Side-chain swaps in a minibinder against nitrogen regulatory protein P-II

The target was nitrogen regulatory protein P-II from Sebaldella.

Target sequence: MKEVKILFASYLLDTVVSEIKESGVERYLILSKITGQWRKDLKHFDNHVWPGTDSMLLLIVEDEQAQEIVDVVRKIKDDLSDRIALAVIVTPIDAVVF

Starting binder sequence: HEALRRELRQLQALLAMAREERGILERSLAKRERKVRALEAAGISPARVRGSLAYKLMIDVGGYLRVVQAFVAQLEREIAETKRAIAS

Co-folded model of the target and the binder:
Amino acid sequence: MKEVKILFASYLLDTVVSEIKESGVERYLILSKITGQWRKDLKHFDNHVWPGTDSMLLLIVEDEQAQEIVDVVRKIKDDLSDRIALAVIVTPIDAVVF
Amino acid sequence: HEALRRELRQLQALLAMAREERGILERSLAKRERKVRALEAAGISPARVRGSLAYKLMIDVGGYLRVVQAFVAQLEREIAETKRAIAS
Repeated sequence: MKEVKILFASYLLDTVVSEIKESGVERYLILSKITGQWRKDLKHFDNHVWPGTDSMLLLIVEDEQAQEIVDVVRKIKDDLSDRIALAVIVTPIDAVVF
Repeated sequence: HEALRRELRQLQALLAMAREERGILERSLAKRERKVRALEAAGISPARVRGSLAYKLMIDVGGYLRVVQAFVAQLEREIAETKRAIAS
């Protein structure tokens, strides 16, 4: 099994959730109102100087589905400029209990 | 005087970054609109068009573009006010 984290600018939430659900993902968590810096000219701190936030989806999926999710994120990224905040991280899970 | 000039420089740096983000979003929105028009021209049903990635991104990017446009306008107003304060 794999842990998949999808990080993105919060305005993309509806699209990202919709696309991963179309891939058959049923279990996911949403972390909202994340602040931080992607690069010098791309920052989200939810204030009047650096508005905006990021969001993260946390997924626990089988190995094959993790690859499908990476492909979905790549499809979204290819449609968007590489300057827009969107990333995916995949890590193996040693153990999980549901 | 010096405090106002520092504030002006900071606002101008923020405006440059906000304008760059506006440009990225404008180009992305135009690309999404072209893809949606191509689906419509290909005879794809309205329901399938609304379910497409291009359409979903058009909505999300368009919504955020309006937010960034408002932020640019606010920074432009603040810069104009700060310049007037320096000149008075």

Every structure and every effect on binding described here was predicted by computation, not measured.

Design 1. K31F/K35R was predicted to bind more weakly than the starting binder, which remained the incumbent, or best design so far. Both swaps lay in binder helix 1. Where K31 had only grazed target D78 and D79, F31 rested against them, but R35 lost the salt bridge from K35 to target D79. Binder R32 also let go of that aspartate. Trading polar contacts for a nonpolar ring probably suited this acidic patch poorly.

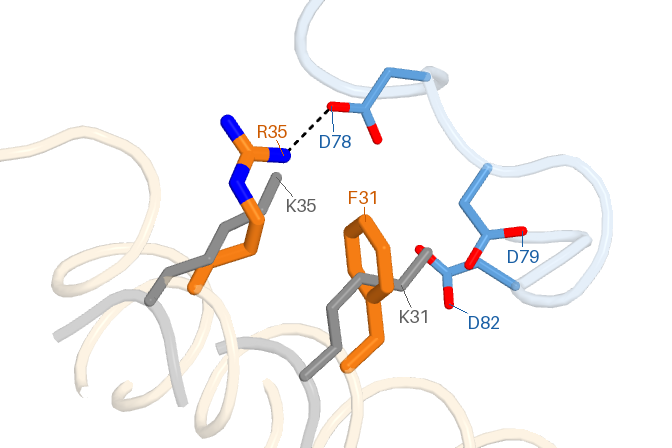
K31F/K35R beside target D78, D79 and D82, with old side chains gray, new ones orange and target residues blue. Here and below, any dashes link polar atoms that lie close in one sampled model; a bond that most other predictions lack is treated as absent in the text.

Design 2. With I24E/K56E/F71I, computed binding went down, and the incumbent stayed. In binder helix 3, K56 had formed salt bridges with target E19 and E22 and hydrogen bonds with T15 and S18. E56 lost all of these and put a negative charge near target E19, a plausible cause of the decline, though not an isolated one. Binder E24 gave up target I84 but hydrogen-bonded to S81, while I71 still touched target P51.

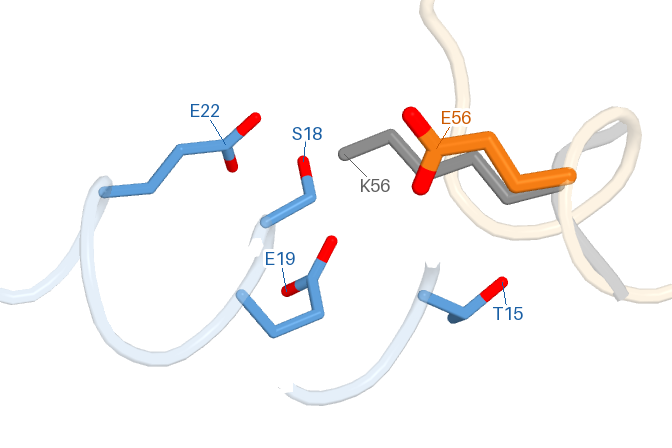
K56E with target T15, S18, E19 and E22.

Design 3. L57G/V61A/Y64F came out behind in the prediction and was dropped. Along binder helix 3, L57 had lain against target T15, D79 and L80, V61 had brushed target Y11 and L80, and Y64 had leaned on target Y11. The variant could not be placed reliably, so its contacts were unknown. Glycine removes the leucine side chain and tends to destabilize helices, and either effect may have contributed.

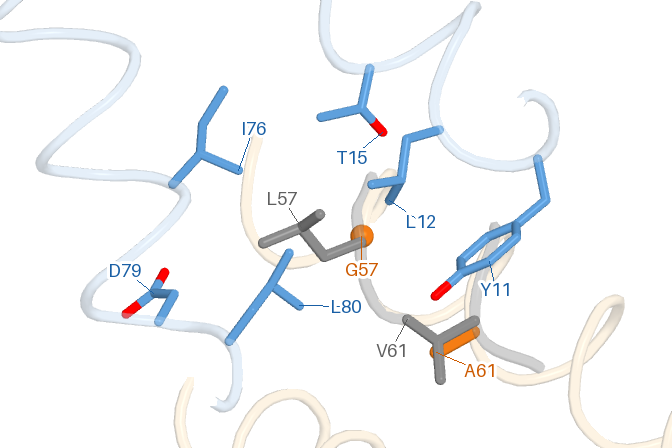
L57G/V61A laid onto the incumbent's pose, near target Y11, T15, D79 and L80.

Design 4. L53I/K56Y was far inferior by the score, and neither swap was kept. Binder L53, in helix 3, had nestled among target E19, K75 and I76, close to the salt bridges made by binder K56. No dependable binding arrangement emerged. Tyrosine cannot supply lysine's positive charge, and isoleucine branches closer to the backbone than leucine, so the pair may have disturbed neighboring anchors together.

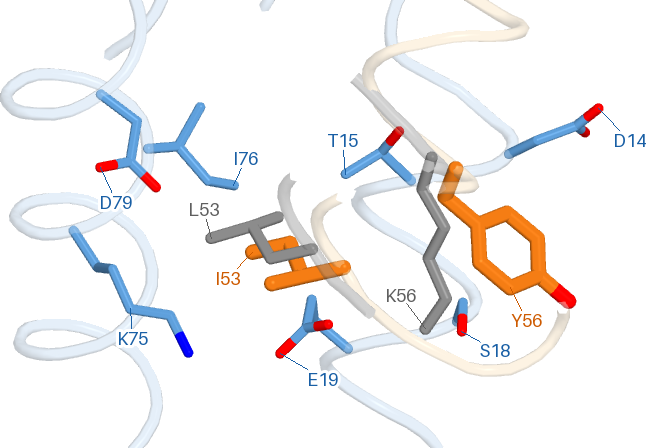
L53I/K56Y with target T15, S18, E19, K75 and I76.

Design 5. Computed binding fell with L53H/L57M, leaving the incumbent in place. The two binder leucines had covered a stretch of the target including I76 and L80, and without them the binder's position was again uncertain. A polar histidine ring and a more flexible methionine may have matched that surface less well.

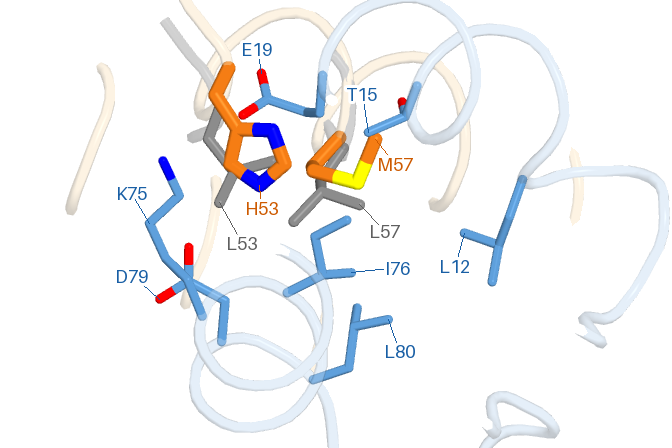
L53H/L57M superimposed on the incumbent's pose, near target T15, E19, K75, I76 and L80.

Design 6. A3E/R32Q/T82V was predicted to bind more tightly and became the incumbent. Binder positions 3 and 82 had no lasting contact with the target before or after. In helix 1, Q32 kept the arginine's hydrogen bond to the backbone of target D79 without pressing against that residue. Binder S28 and V61 settled against target L80, with S28 also hydrogen-bonding to its backbone. The shorter glutamine may have allowed this fit, although this design alone could not separate the swaps.

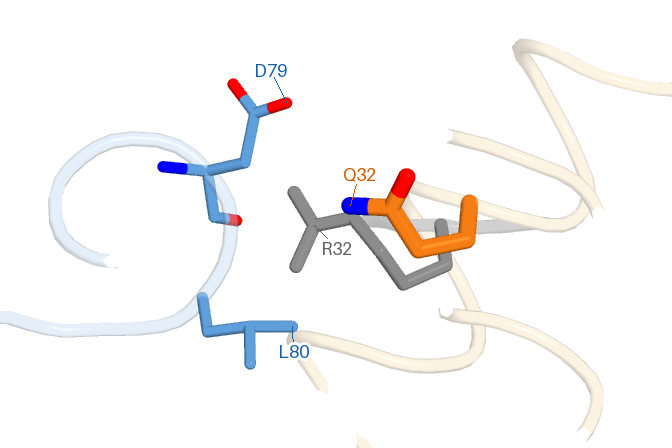
R32Q beside target D79 and L80.

Design 7. M17A/A42R came out ahead in the prediction, and both helix 1 swaps were carried forward. Binder A17 touched target D41 and W50, just as methionine had, while position 42 stayed clear of the interface. Alanine favors helices and might sit more easily beside a bulky tryptophan, but the unchanged contacts did not explain the gain.

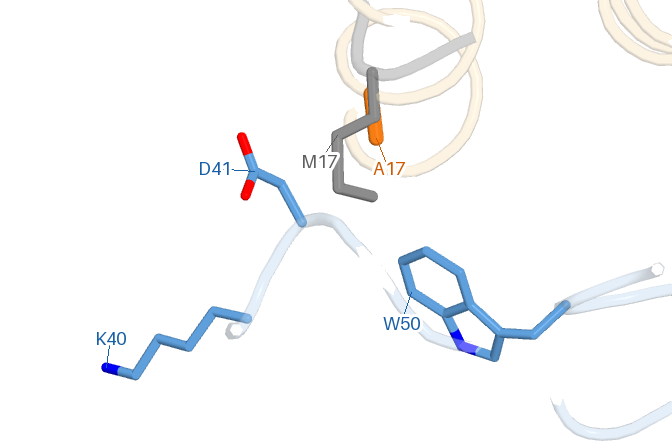
M17A with target K40, D41 and W50.

Design 8. L39M left computed binding essentially unchanged and was not adopted. Neither leucine nor methionine at this site in binder helix 1 made a persistent contact with the target, consistent with a neutral exchange of similar nonpolar side chains.

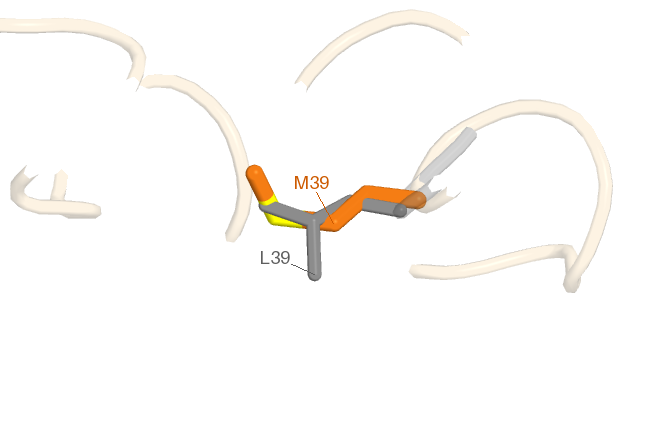
L39M, with no target residue near enough to be drawn.

Design 9. D60E/Y64W was inferior to the incumbent by the score and was set aside. Binder D60 had hydrogen-bonded to the side chain and backbone of target T15, despite lying near the like-charged D14. E60 kept those bonds and also reached target L12 and the D14 backbone, while W64 touched target G52 as well as Y11. However, binder L25 lost target Y11, and the K56 backbone lost its bond to target T15. The larger side chains may have made their contacts at their neighbors' expense.

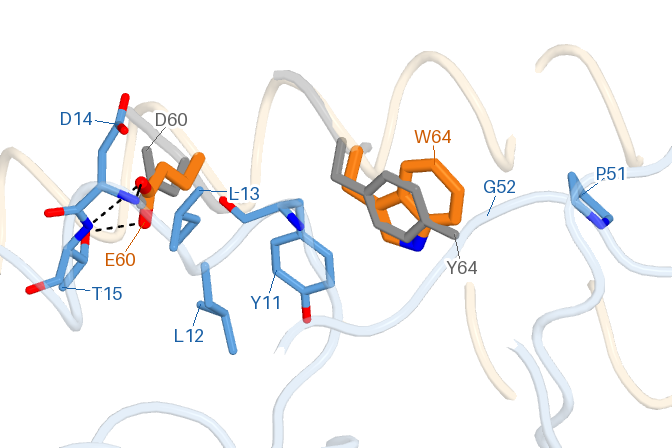
D60E/Y64W with target Y11, L12, D14, T15 and G52.

Design 10. The reversal Q32R was predicted to bind much more weakly, so glutamine stayed. Arginine kept the hydrogen bond to the backbone of target D79 and added a salt bridge, but gave up glutamine's contact with target L80. Binder S28 lost its hold on L80 too, and K31 came away from target D79. This single swap showed that position 32 mattered, and suggested that a close fit around target L80 was worth more than another charge pair.

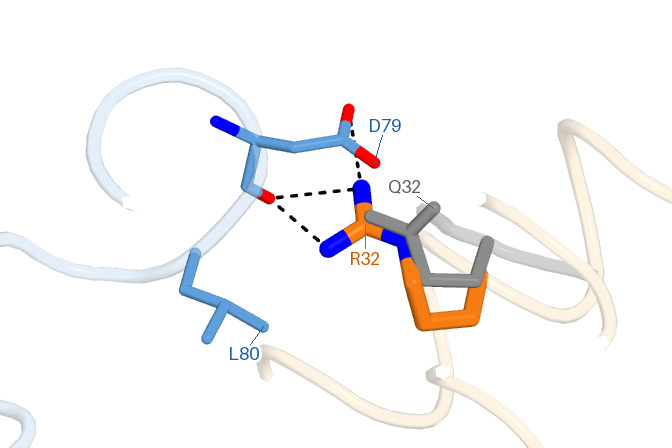
Q32R beside target D79 and L80.

Design 11. Computed binding went down for K31R/K56Y/D60S, which was not retained. Binder R31 hydrogen-bonded to the backbone of target D78 and D79, and S60 bonded to target T15 and the Y11 backbone, though no longer to the T15 backbone. Y56 lay against target D14, T15 and S18, without the salt bridges to E19 and E22. Their loss may have outweighed any relief from removing an acid near target D14.

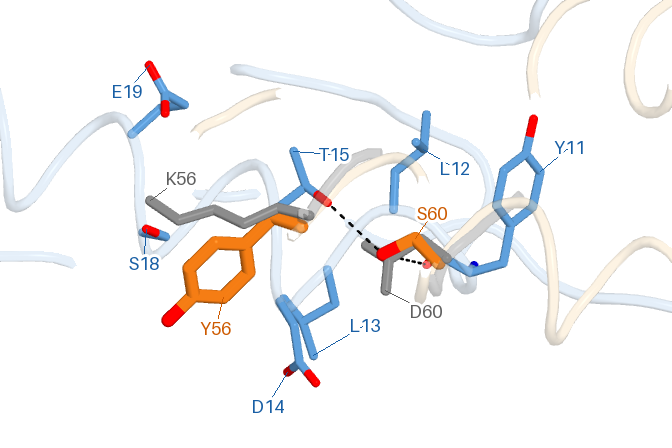
K56Y/D60S with target Y11, D14, T15, S18 and E19.

Design 12. I24V/L25Q came out about level in the prediction, and the incumbent stood. In binder helix 1, I24 had rested on target R83, whereas the smaller valine only skimmed S81 and I84. Q25 replaced leucine's nonpolar contact with target Y11 by a hydrogen bond. Either both positions were tolerant or the effects offset each other.

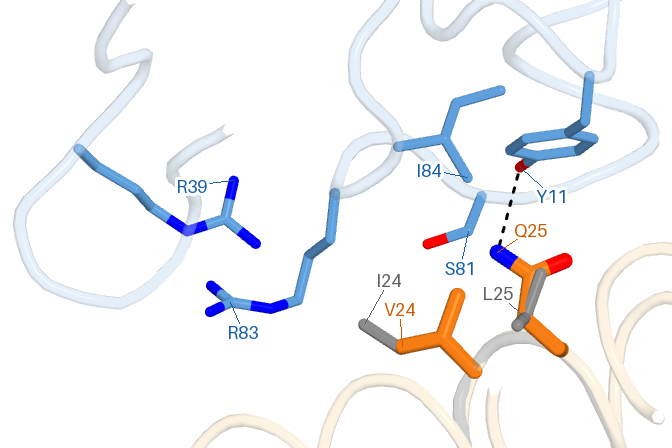
I24V/L25Q with target Y11, S81, R83 and I84.

Design 13. E20Y/Q32H/L53Q fell far behind in the prediction and was discarded. The swaps touched separate footholds: binder E20 had paired with target R83, Q32 had engaged target D79 and L80, and L53 had sat against target E19, K75 and I76. The modelled complex was too uncertain to show what replaced them, as it had been after the earlier swaps of L53.

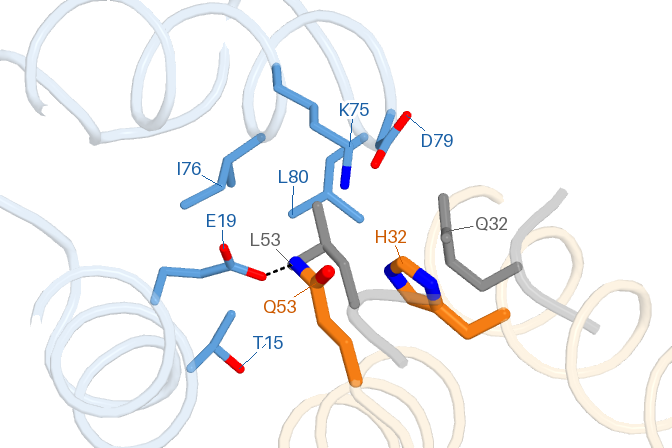
Q32H/L53Q with target E19, K75, I76, D79 and L80.

Design 14. With E20A/D60E, computed binding dropped sharply, and the incumbent was kept. Binder A20 touched target D41 but could not replace the salt bridge to R83. E60 still hydrogen-bonded to target T15 but left Y11, and binder K56 lost its backbone bond to target T15 and its snug fit against T15 and S18. New contacts from binder F71 to target V49 and W50 evidently did not compensate. Both the missing charge pair and the disturbance of K56 could have contributed.

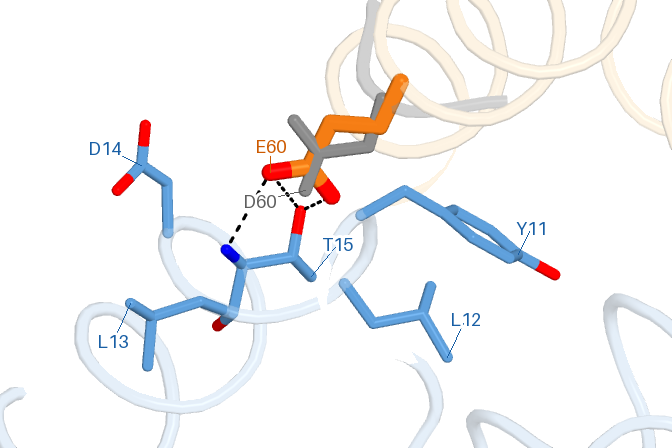
D60E with target Y11, L12, D14 and T15.

Design 15. L25V/Y64S was predicted to bind more weakly and went no further. Binder L25 and Y64 had both met target Y11, from helices 1 and 3 respectively. Valine no longer reached the target consistently, and serine, though still touching Y11, offered much less surface than an aromatic ring. Thinner coverage of the target tyrosine was a likely cost.

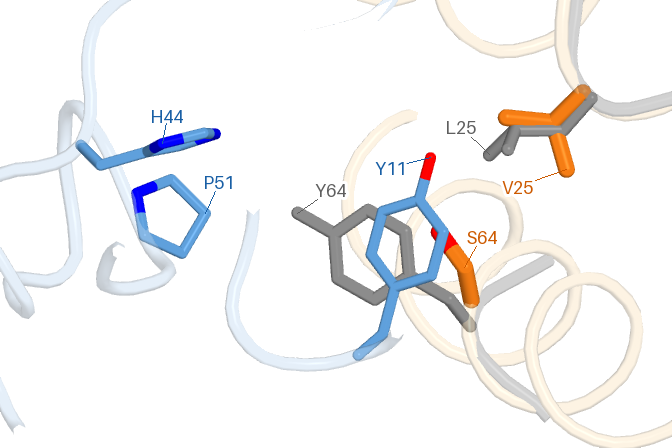
L25V/Y64S with target Y11, H44 and P51.

Design 16. F71Y was on a par with the incumbent by the score, so phenylalanine remained in binder helix 3. Tyrosine preserved the ring's contact with target P51 and added a hydrogen bond to the V49 backbone. That bond may only have repaid the cost of taking the hydroxyl out of water.

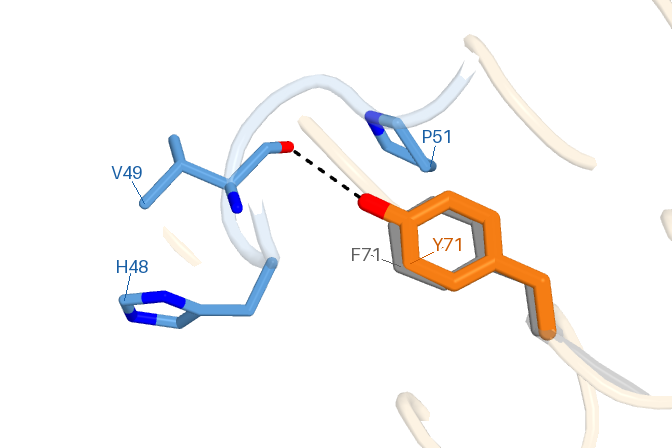
F71Y with target H48, V49 and P51.

Design 17. Computed binding went up with S28E, which became the incumbent. In binder helix 1, serine had touched target L80 and bonded to its backbone. The longer glutamate lay across target L80 and I84 and bonded to the S81 backbone, apparently outweighing repulsion from nearby D79. Farther along, binder A18 and E21 gained contact with target W50, while L14 lost target V49. Binder Q32 also gained a hydrogen bond to target D79, so part of the benefit may have come from the whole helix resettling.

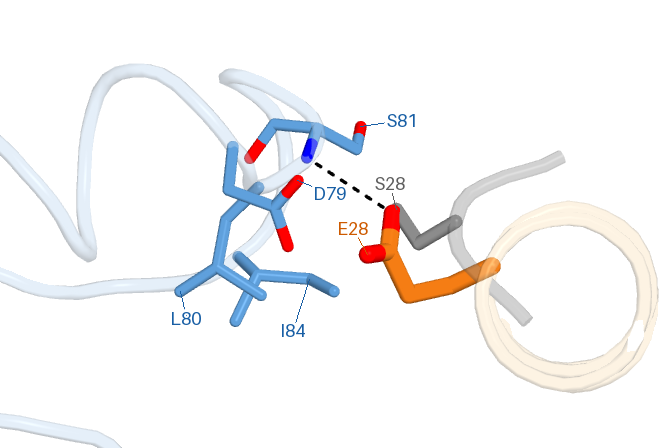
S28E with target D79, L80, S81 and I84.

Design 18. A18F/V67L was predicted to bind far more weakly and was not carried forward. Binder F18 reached target P51 as well as W50, but A17 and E21 both lost that tryptophan. In helix 3, L67 lacked valine's contact with target P51, and Y64 lost its hydrogen bond to the backbone of target G52. The added bulk probably crowded this target loop, though neither swap was tested alone.

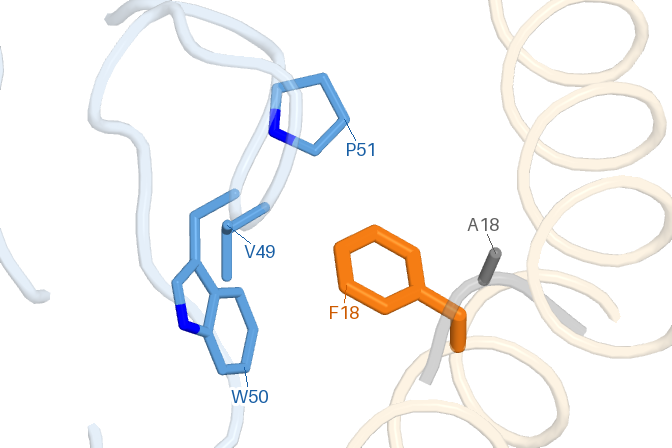
A18F with target V49, W50 and P51.

The best overall was design 17, carrying A3E/M17A/S28E/R32Q/A42R/T82V. It was predicted to bind far more tightly than the starting binder, and its interface was modelled with confidence.

Final binder sequence: HEELRRELRQLQALLAAAREERGILERELAKQERKVRALEARGISPARVRGSLAYKLMIDVGGYLRVVQAFVAQLEREIAEVKRAIAS

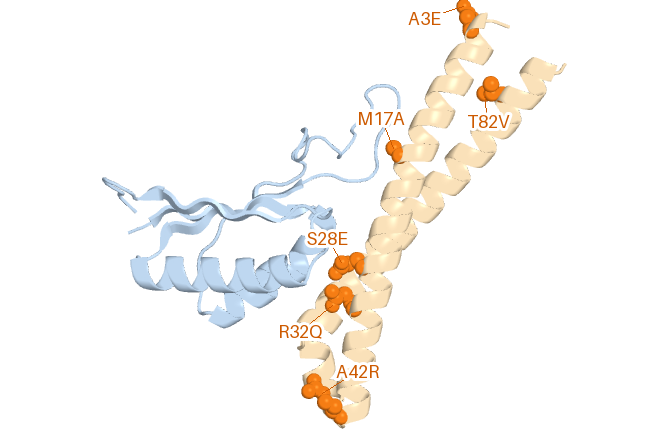
The whole final complex, with the target pale blue, the binder pale orange and side chains that differ from the start as orange spheres.

Taken together, the predictions favored a binder that gripped the target with helices 1 and 3. The clearest evidence, from single swaps, concerned the target stretch from D79 to I84. There, glutamate was preferred to serine at binder position 28 and glutamine strongly preferred to arginine at 32, both against what the charge of target D79 alone would suggest. Binder K35 and E20 flanked them with salt bridges to target D79 and R83, respectively.

Elsewhere the evidence came mostly from combined swaps and was less certain. On helix 3, the predictions favored leucines at 53 and 57 against target I76 and L80, a positive lysine at 56 facing target E19 and E22, a short aspartate at 60 bonding to target T15, and tyrosine at 64 against target Y11. Around target W50 and P51, they favored small side chains at binder 17, 18 and 67, with either phenylalanine or tyrosine at 71. The changes to avoid were replacing those leucines, removing the charge at 20 or 56, lengthening D60, restoring arginine at 32 and adding bulk at 18 and 67. Extra contacts often failed to raise computed binding when neighboring residues lost theirs.